# Side-chain swaps in a nanobody against PurS

The surface covered by this nanobody combined a stretch of β-strand, a neighbouring helix and a loop near the target's C-terminus. It offered exposed backbone and hydrophobic side chains, bordered by charged residues. The target was the phosphoribosylformylglycinamidine synthase subunit PurS from Actinomycetota.

Target sequence: MPTILVEVMPKAELLDPQGKAVSGALTRLGKSEFTDVRIGKRFELTVDGPITDAIRADVQHIADEILSNSVIEDVVAITYPEAE

Starting nanobody sequence: EVQLVESGGGLVQPGGSLRLSCAASGRNADFFIMAWYRQAPGKGRELVAGITYGGRTLYADSVKGRFTISRDNAKNTLYLQMNSLRPEDTAVYYCVADFDFRLNSGTLRISPPAYWGQGTLVTVSS

All structures and binding effects here were estimated by computation, and none was tested experimentally. Residues are numbered sequentially along each chain, not by an antibody scheme. Every swap was made in the binder, on the running best, which at first was the starting design.

1. The first variant swapped P to R at position 113, in CDR3, and was predicted to bind tighter than the starting design. The proline had made no steady contact, whereas the arginine lay against target E84 and formed a salt bridge with it. That attraction plausibly outweighed repulsion from the nearby target R56. This variant became the running best.

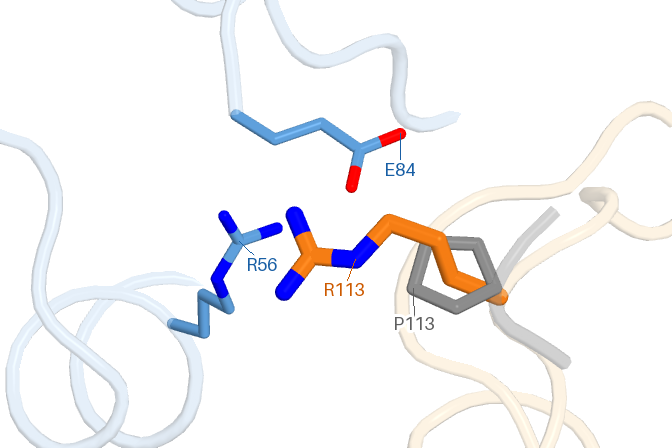
P to R at position 113 beside target R56 and E84, with the old side chain gray, the new one orange and target residues blue. Here and below, any dashes link polar atoms that lie close in one sampled model; the description keeps to bonds found in a majority of the models.

2. This variant combined F to D at position 31 with R to I at position 56, and its predicted binding was far weaker than that of the running best. Binder F31 had only grazed target Q60, but binder R56 had formed a salt bridge with target D74. The variant could not be placed reliably. Losing a positive charge and adding a negative one may have suited this acidic surface poorly, though the swaps' effects could not be separated.

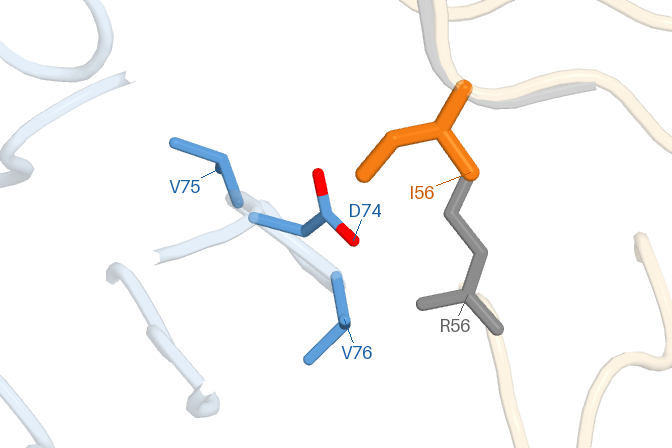
R to I at position 56, overlaid on the earlier design's pose, with target D74, V75 and V76.

3. With N to K at position 28, in CDR1, modelled binding trailed that of the running best. The asparagine had rested against D53 and A57 on the target helix, and the lysine found no lasting partner. A nearby acidic residue evidently did not guarantee a salt bridge.

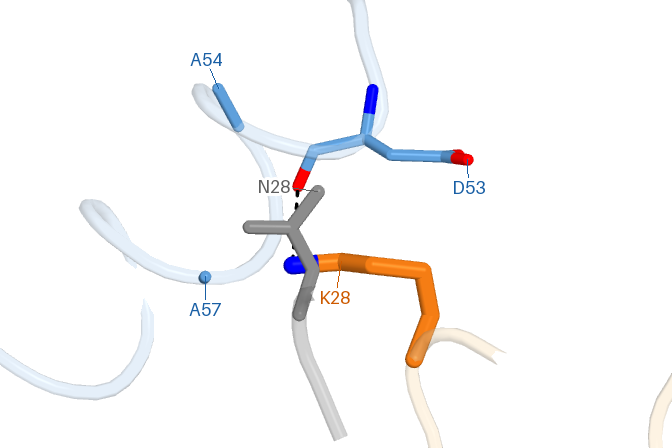
N to K at position 28, with target D53, A54 and A57.

4. Swapping T to Q at position 52 and R to G at position 113 gave a variant predicted to bind far more weakly than the running best. Binder T52 had brushed target V75, and binder R113 had paired with target E84. No dependable pose emerged. Glycine could not keep that salt bridge, and glutamine may have been too long for its site.

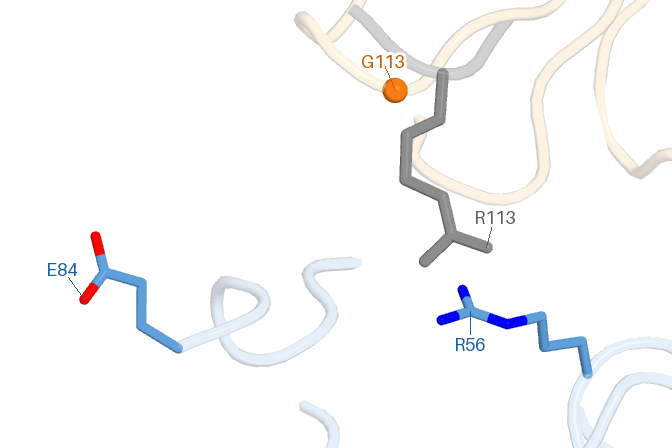
R to G at position 113, with target R56 and E84.

5. For R to F at position 56 alone, in CDR2, computed binding was far weaker than that of the running best. Phenylalanine had no charge to offer target D74, and the binder's placement became uncertain. Together with the earlier isoleucine variant, this suggested that hydrophobic bulk could not replace the salt bridge.

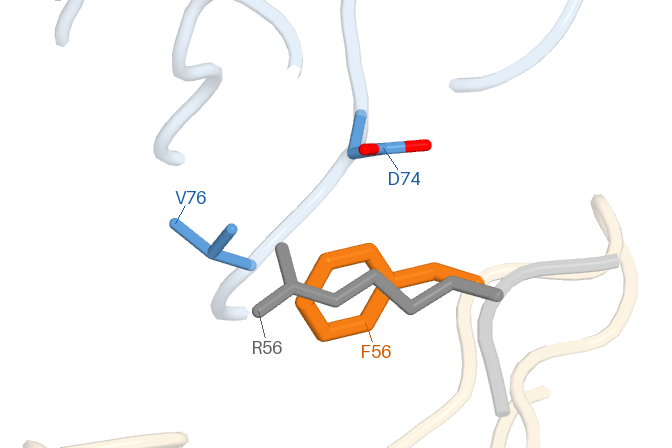
R to F at position 56, with target D74 and V76.

6. With D to E at position 100 and R to D at position 113, predicted binding fell behind that of the running best. Binder E100 kept the aspartate's packing and hydrogen bond with target Y80. Binder D113 lost the bridge to target E84, a plausible cost, although this pair alone could not apportion the decline.

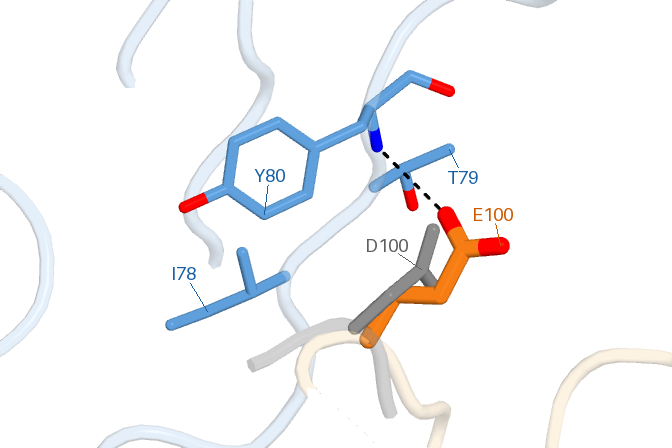
D to E at position 100, with target I78, T79 and Y80.

7. The variant carrying T to L at position 52, in CDR2, was expected to bind far more weakly than the running best. Threonine had made only glancing contact with target V75, yet leucine left no credible pose. That contact hardly explained the loss. Since both leucine and glutamine were larger than threonine, limited room or a disturbed loop was a reasonable guess.

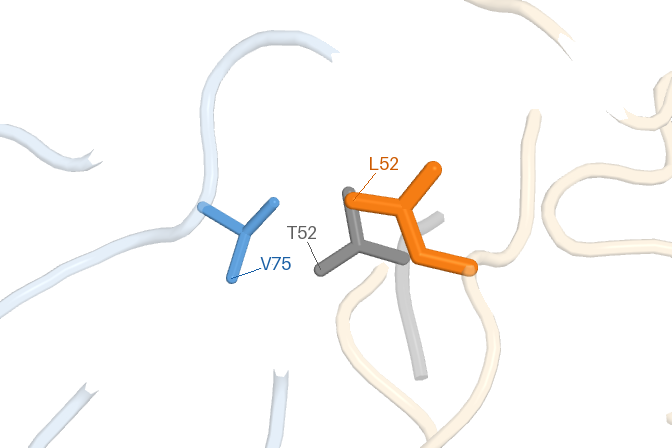
T to L at position 52, with target V75.

8. Next came D to Y at position 100 with L to I at position 103, and predicted binding was far weaker than that of the running best. Binder D100 had hydrogen-bonded to the backbone of target Y80, and binder L103 had paired backbone to backbone with target V76. The new complex was unresolved. Either the bulky tyrosine or the β-branched isoleucine could have upset the alignment of CDR3.

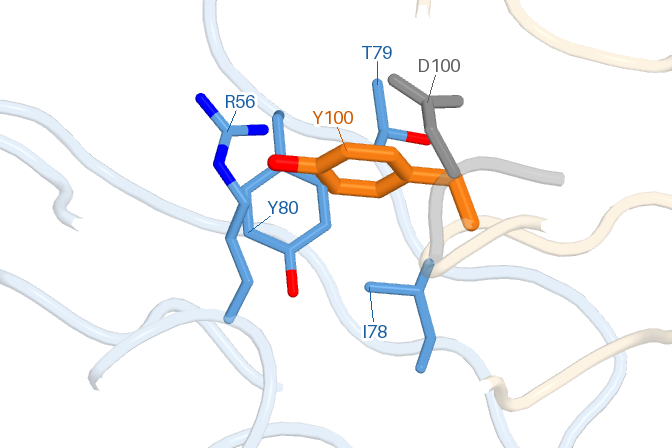
D to Y at position 100, overlaid on the earlier design's pose, with target R56, I78, T79 and Y80.

9. After R to I at position 102, modelled binding lagged far behind that of the running best. The arginine had formed a salt bridge with target E7 while leaning on target A77. Isoleucine gave no trustworthy pose, perhaps because it lacked both the charge and the reach.

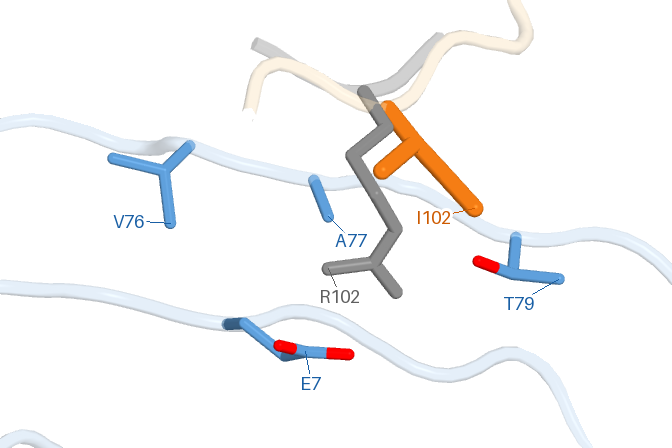
R to I at position 102, with target E7, V76, A77 and T79.

10. On its own, D to E at position 100 gave a variant predicted to bind more weakly than the running best. The contacts with target Y80 persisted, and binder F32 even gained a backbone hydrogen bond to target Q60, so the contacts did not explain the result. The extra methylene may have strained the fit.

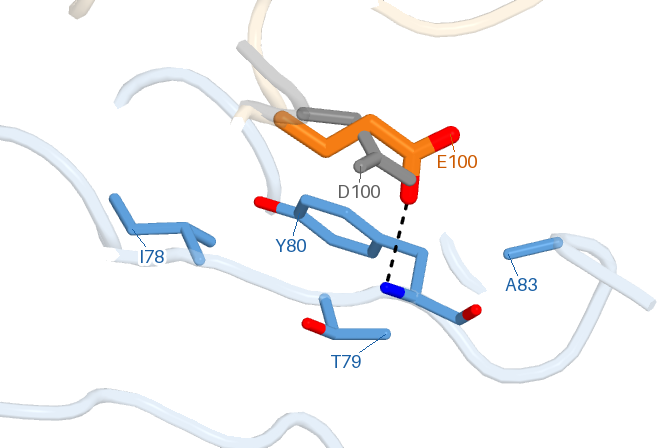
D to E at position 100, with target I78, T79, Y80 and A83.

11. For F to H at position 99, computed binding was on par with that of the running best. Phenylalanine had touched target R56 and Y80, and histidine kept only the former, while binder F32 gained a backbone hydrogen bond to target Q60. The position seemed to tolerate a smaller ring, but the swap was not kept.

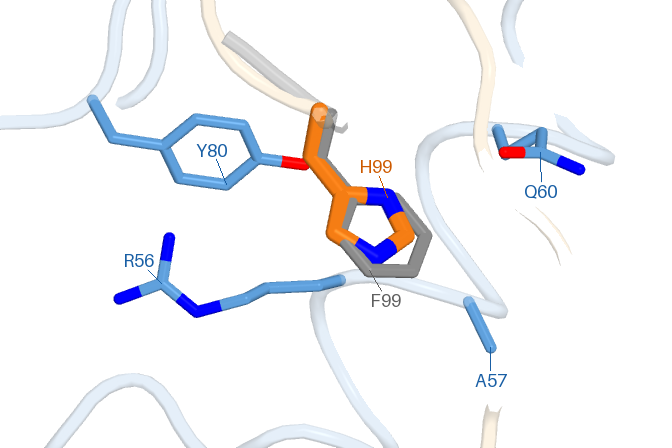
F to H at position 99, with target R56, A57, Q60 and Y80.

12. With F to M at position 101 and R to Y at position 113, predicted binding fell far short of that of the running best. Binder F101 had spread across target V75, V76, A77 and I78, its backbone bonded to that of I78. The variant found no convincing placement. Losing the broad ring, the salt bridge to target E84, or both could have been responsible.

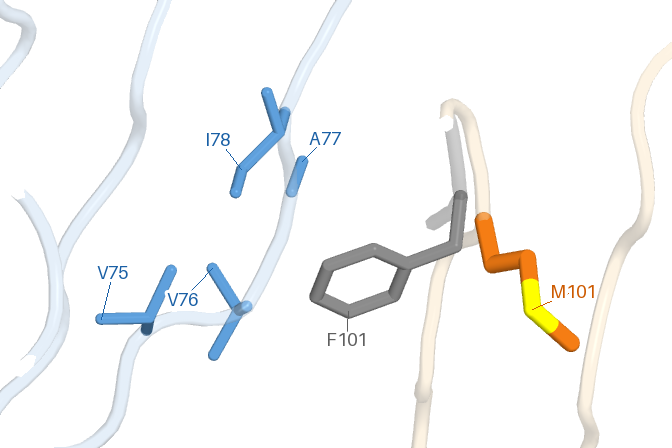
F to M at position 101, with target V75, V76, A77 and I78.

13. The variant pairing F to L at position 31 with Y to H at position 53 was predicted to bind tighter than the running best. Binder L31 grazed target Q60 as phenylalanine had. Binder Y53 had rested on target Q60 and D64, whereas histidine hydrogen-bonded to D64. Elsewhere, binder N28 lost contact with target D53. The new bond was a plausible source of the gain, but neither swap was tried alone. Both were carried forward.

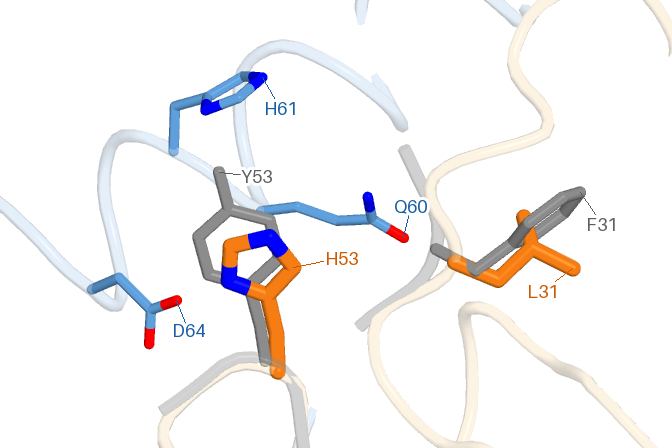
Y to H at position 53 and F to L at position 31, with target Q60, H61 and D64.

14. For D to V at position 100 with F to Y at position 101, modelled binding was far weaker than that of the new running best. No reliable pose remained. Valine's side chain could not hydrogen-bond to the backbone of target Y80, and tyrosine may have pushed a hydroxyl into the hydrophobic patch of target V76, A77 and I78.

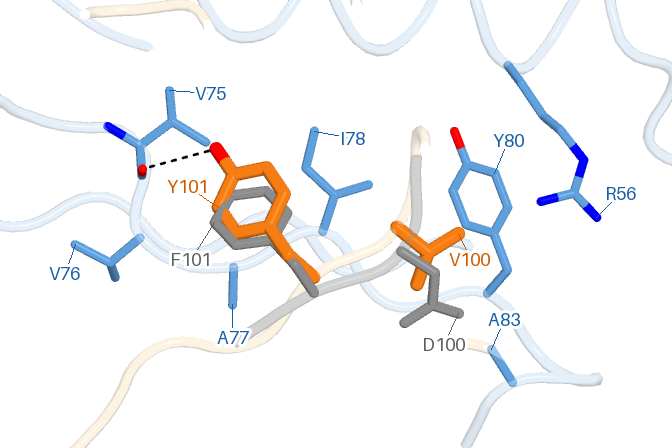
F to Y at position 101 and D to V at position 100, with target R56, V75, V76, A77, I78, Y80 and A83.

15. With F to K at position 32 and D to L at position 100, predicted binding trailed that of the running best by a wide margin. Binder F32 had no steady contact at this stage, while binder D100 still engaged target Y80. The variant could not be positioned with confidence. Leucine lacked aspartate's hydrogen-bonding group, and lysine may have brought a charge too near hydrophobic surface.

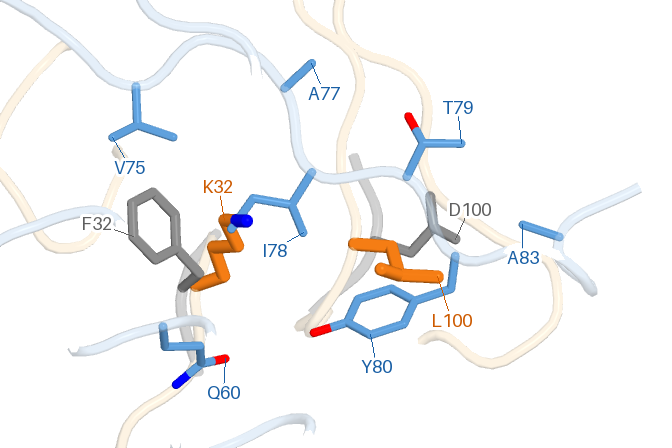
D to L at position 100 and F to K at position 32, overlaid on the earlier design's pose, with target Q60, V75, A77, I78, T79, Y80 and A83.

16. Swapping F to Y at position 32, in CDR1, gave a variant expected to bind tighter than the running best. Where phenylalanine had lacked a steady partner, tyrosine settled against target Q60, D64, V75 and I78. It also hydrogen-bonded to D64 and made a backbone hydrogen bond to Q60. The added hydroxyl probably anchored the ring between helix and strand. This swap was kept.

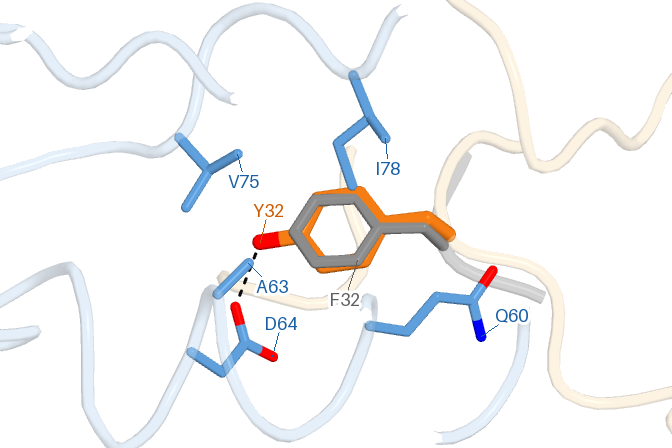
F to Y at position 32, with target Q60, A63, D64, V75 and I78.

17. For D to E at position 100 with R to Y at position 102, computed binding was weaker than that of the running best. Binder E100 retained the contacts with target Y80, and binder N28 regained contact with target D53. Binder Y102 still lay on target A77 but lost the salt bridge to target E7. Because glutamate at position 100 had already been unfavourable alone, tyrosine's share was uncertain.

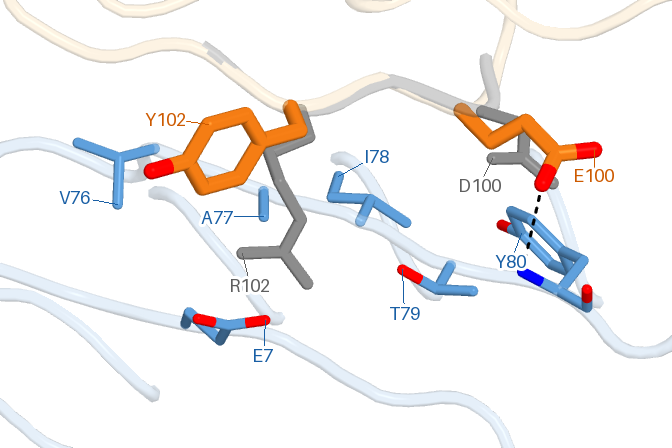
D to E at position 100 and R to Y at position 102, with target E7, V76, A77, I78, T79 and Y80.

The overall best was variant 16, predicted to bind far better than the start and modelled with a confident interface. It carried F to L at position 31, F to Y at position 32, Y to H at position 53 and P to R at position 113.

Final nanobody sequence: EVQLVESGGGLVQPGGSLRLSCAASGRNADLYIMAWYRQAPGKGRELVAGITHGGRTLYADSVKGRFTISRDNAKNTLYLQMNSLRPEDTAVYYCVADFDFRLNSGTLRISPRAYWGQGTLVTVSS

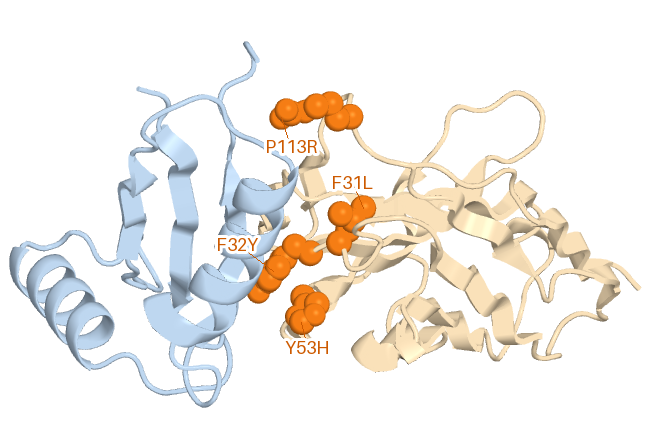
The whole final complex, with the target pale blue, the binder pale orange and side chains that differ from the start as orange spheres.

The predictions favoured a binder that laid CDR3 along the target strand, with binder F101 and L103 pairing with the backbone of target I78 and V76, and the F101 ring covering the hydrophobic patch. Beside these, they favoured a short aspartate at binder position 100 for the backbone of target Y80, and arginines at binder positions 56 and 102 for target D74 and E7. On the helix, target D64 was best served by hydrogen-bonding rings, binder Y32 and probably H53.

Arginine was preferred to proline at binder position 113, although its bridge to target E84 was absent from the final model. Position 99 accepted either phenylalanine or histidine. The predictions argued against hydrophobic replacements for binder R56 and R102, larger residues at position 52, lysine at position 28, and even the modest lengthening of D100 to glutamate.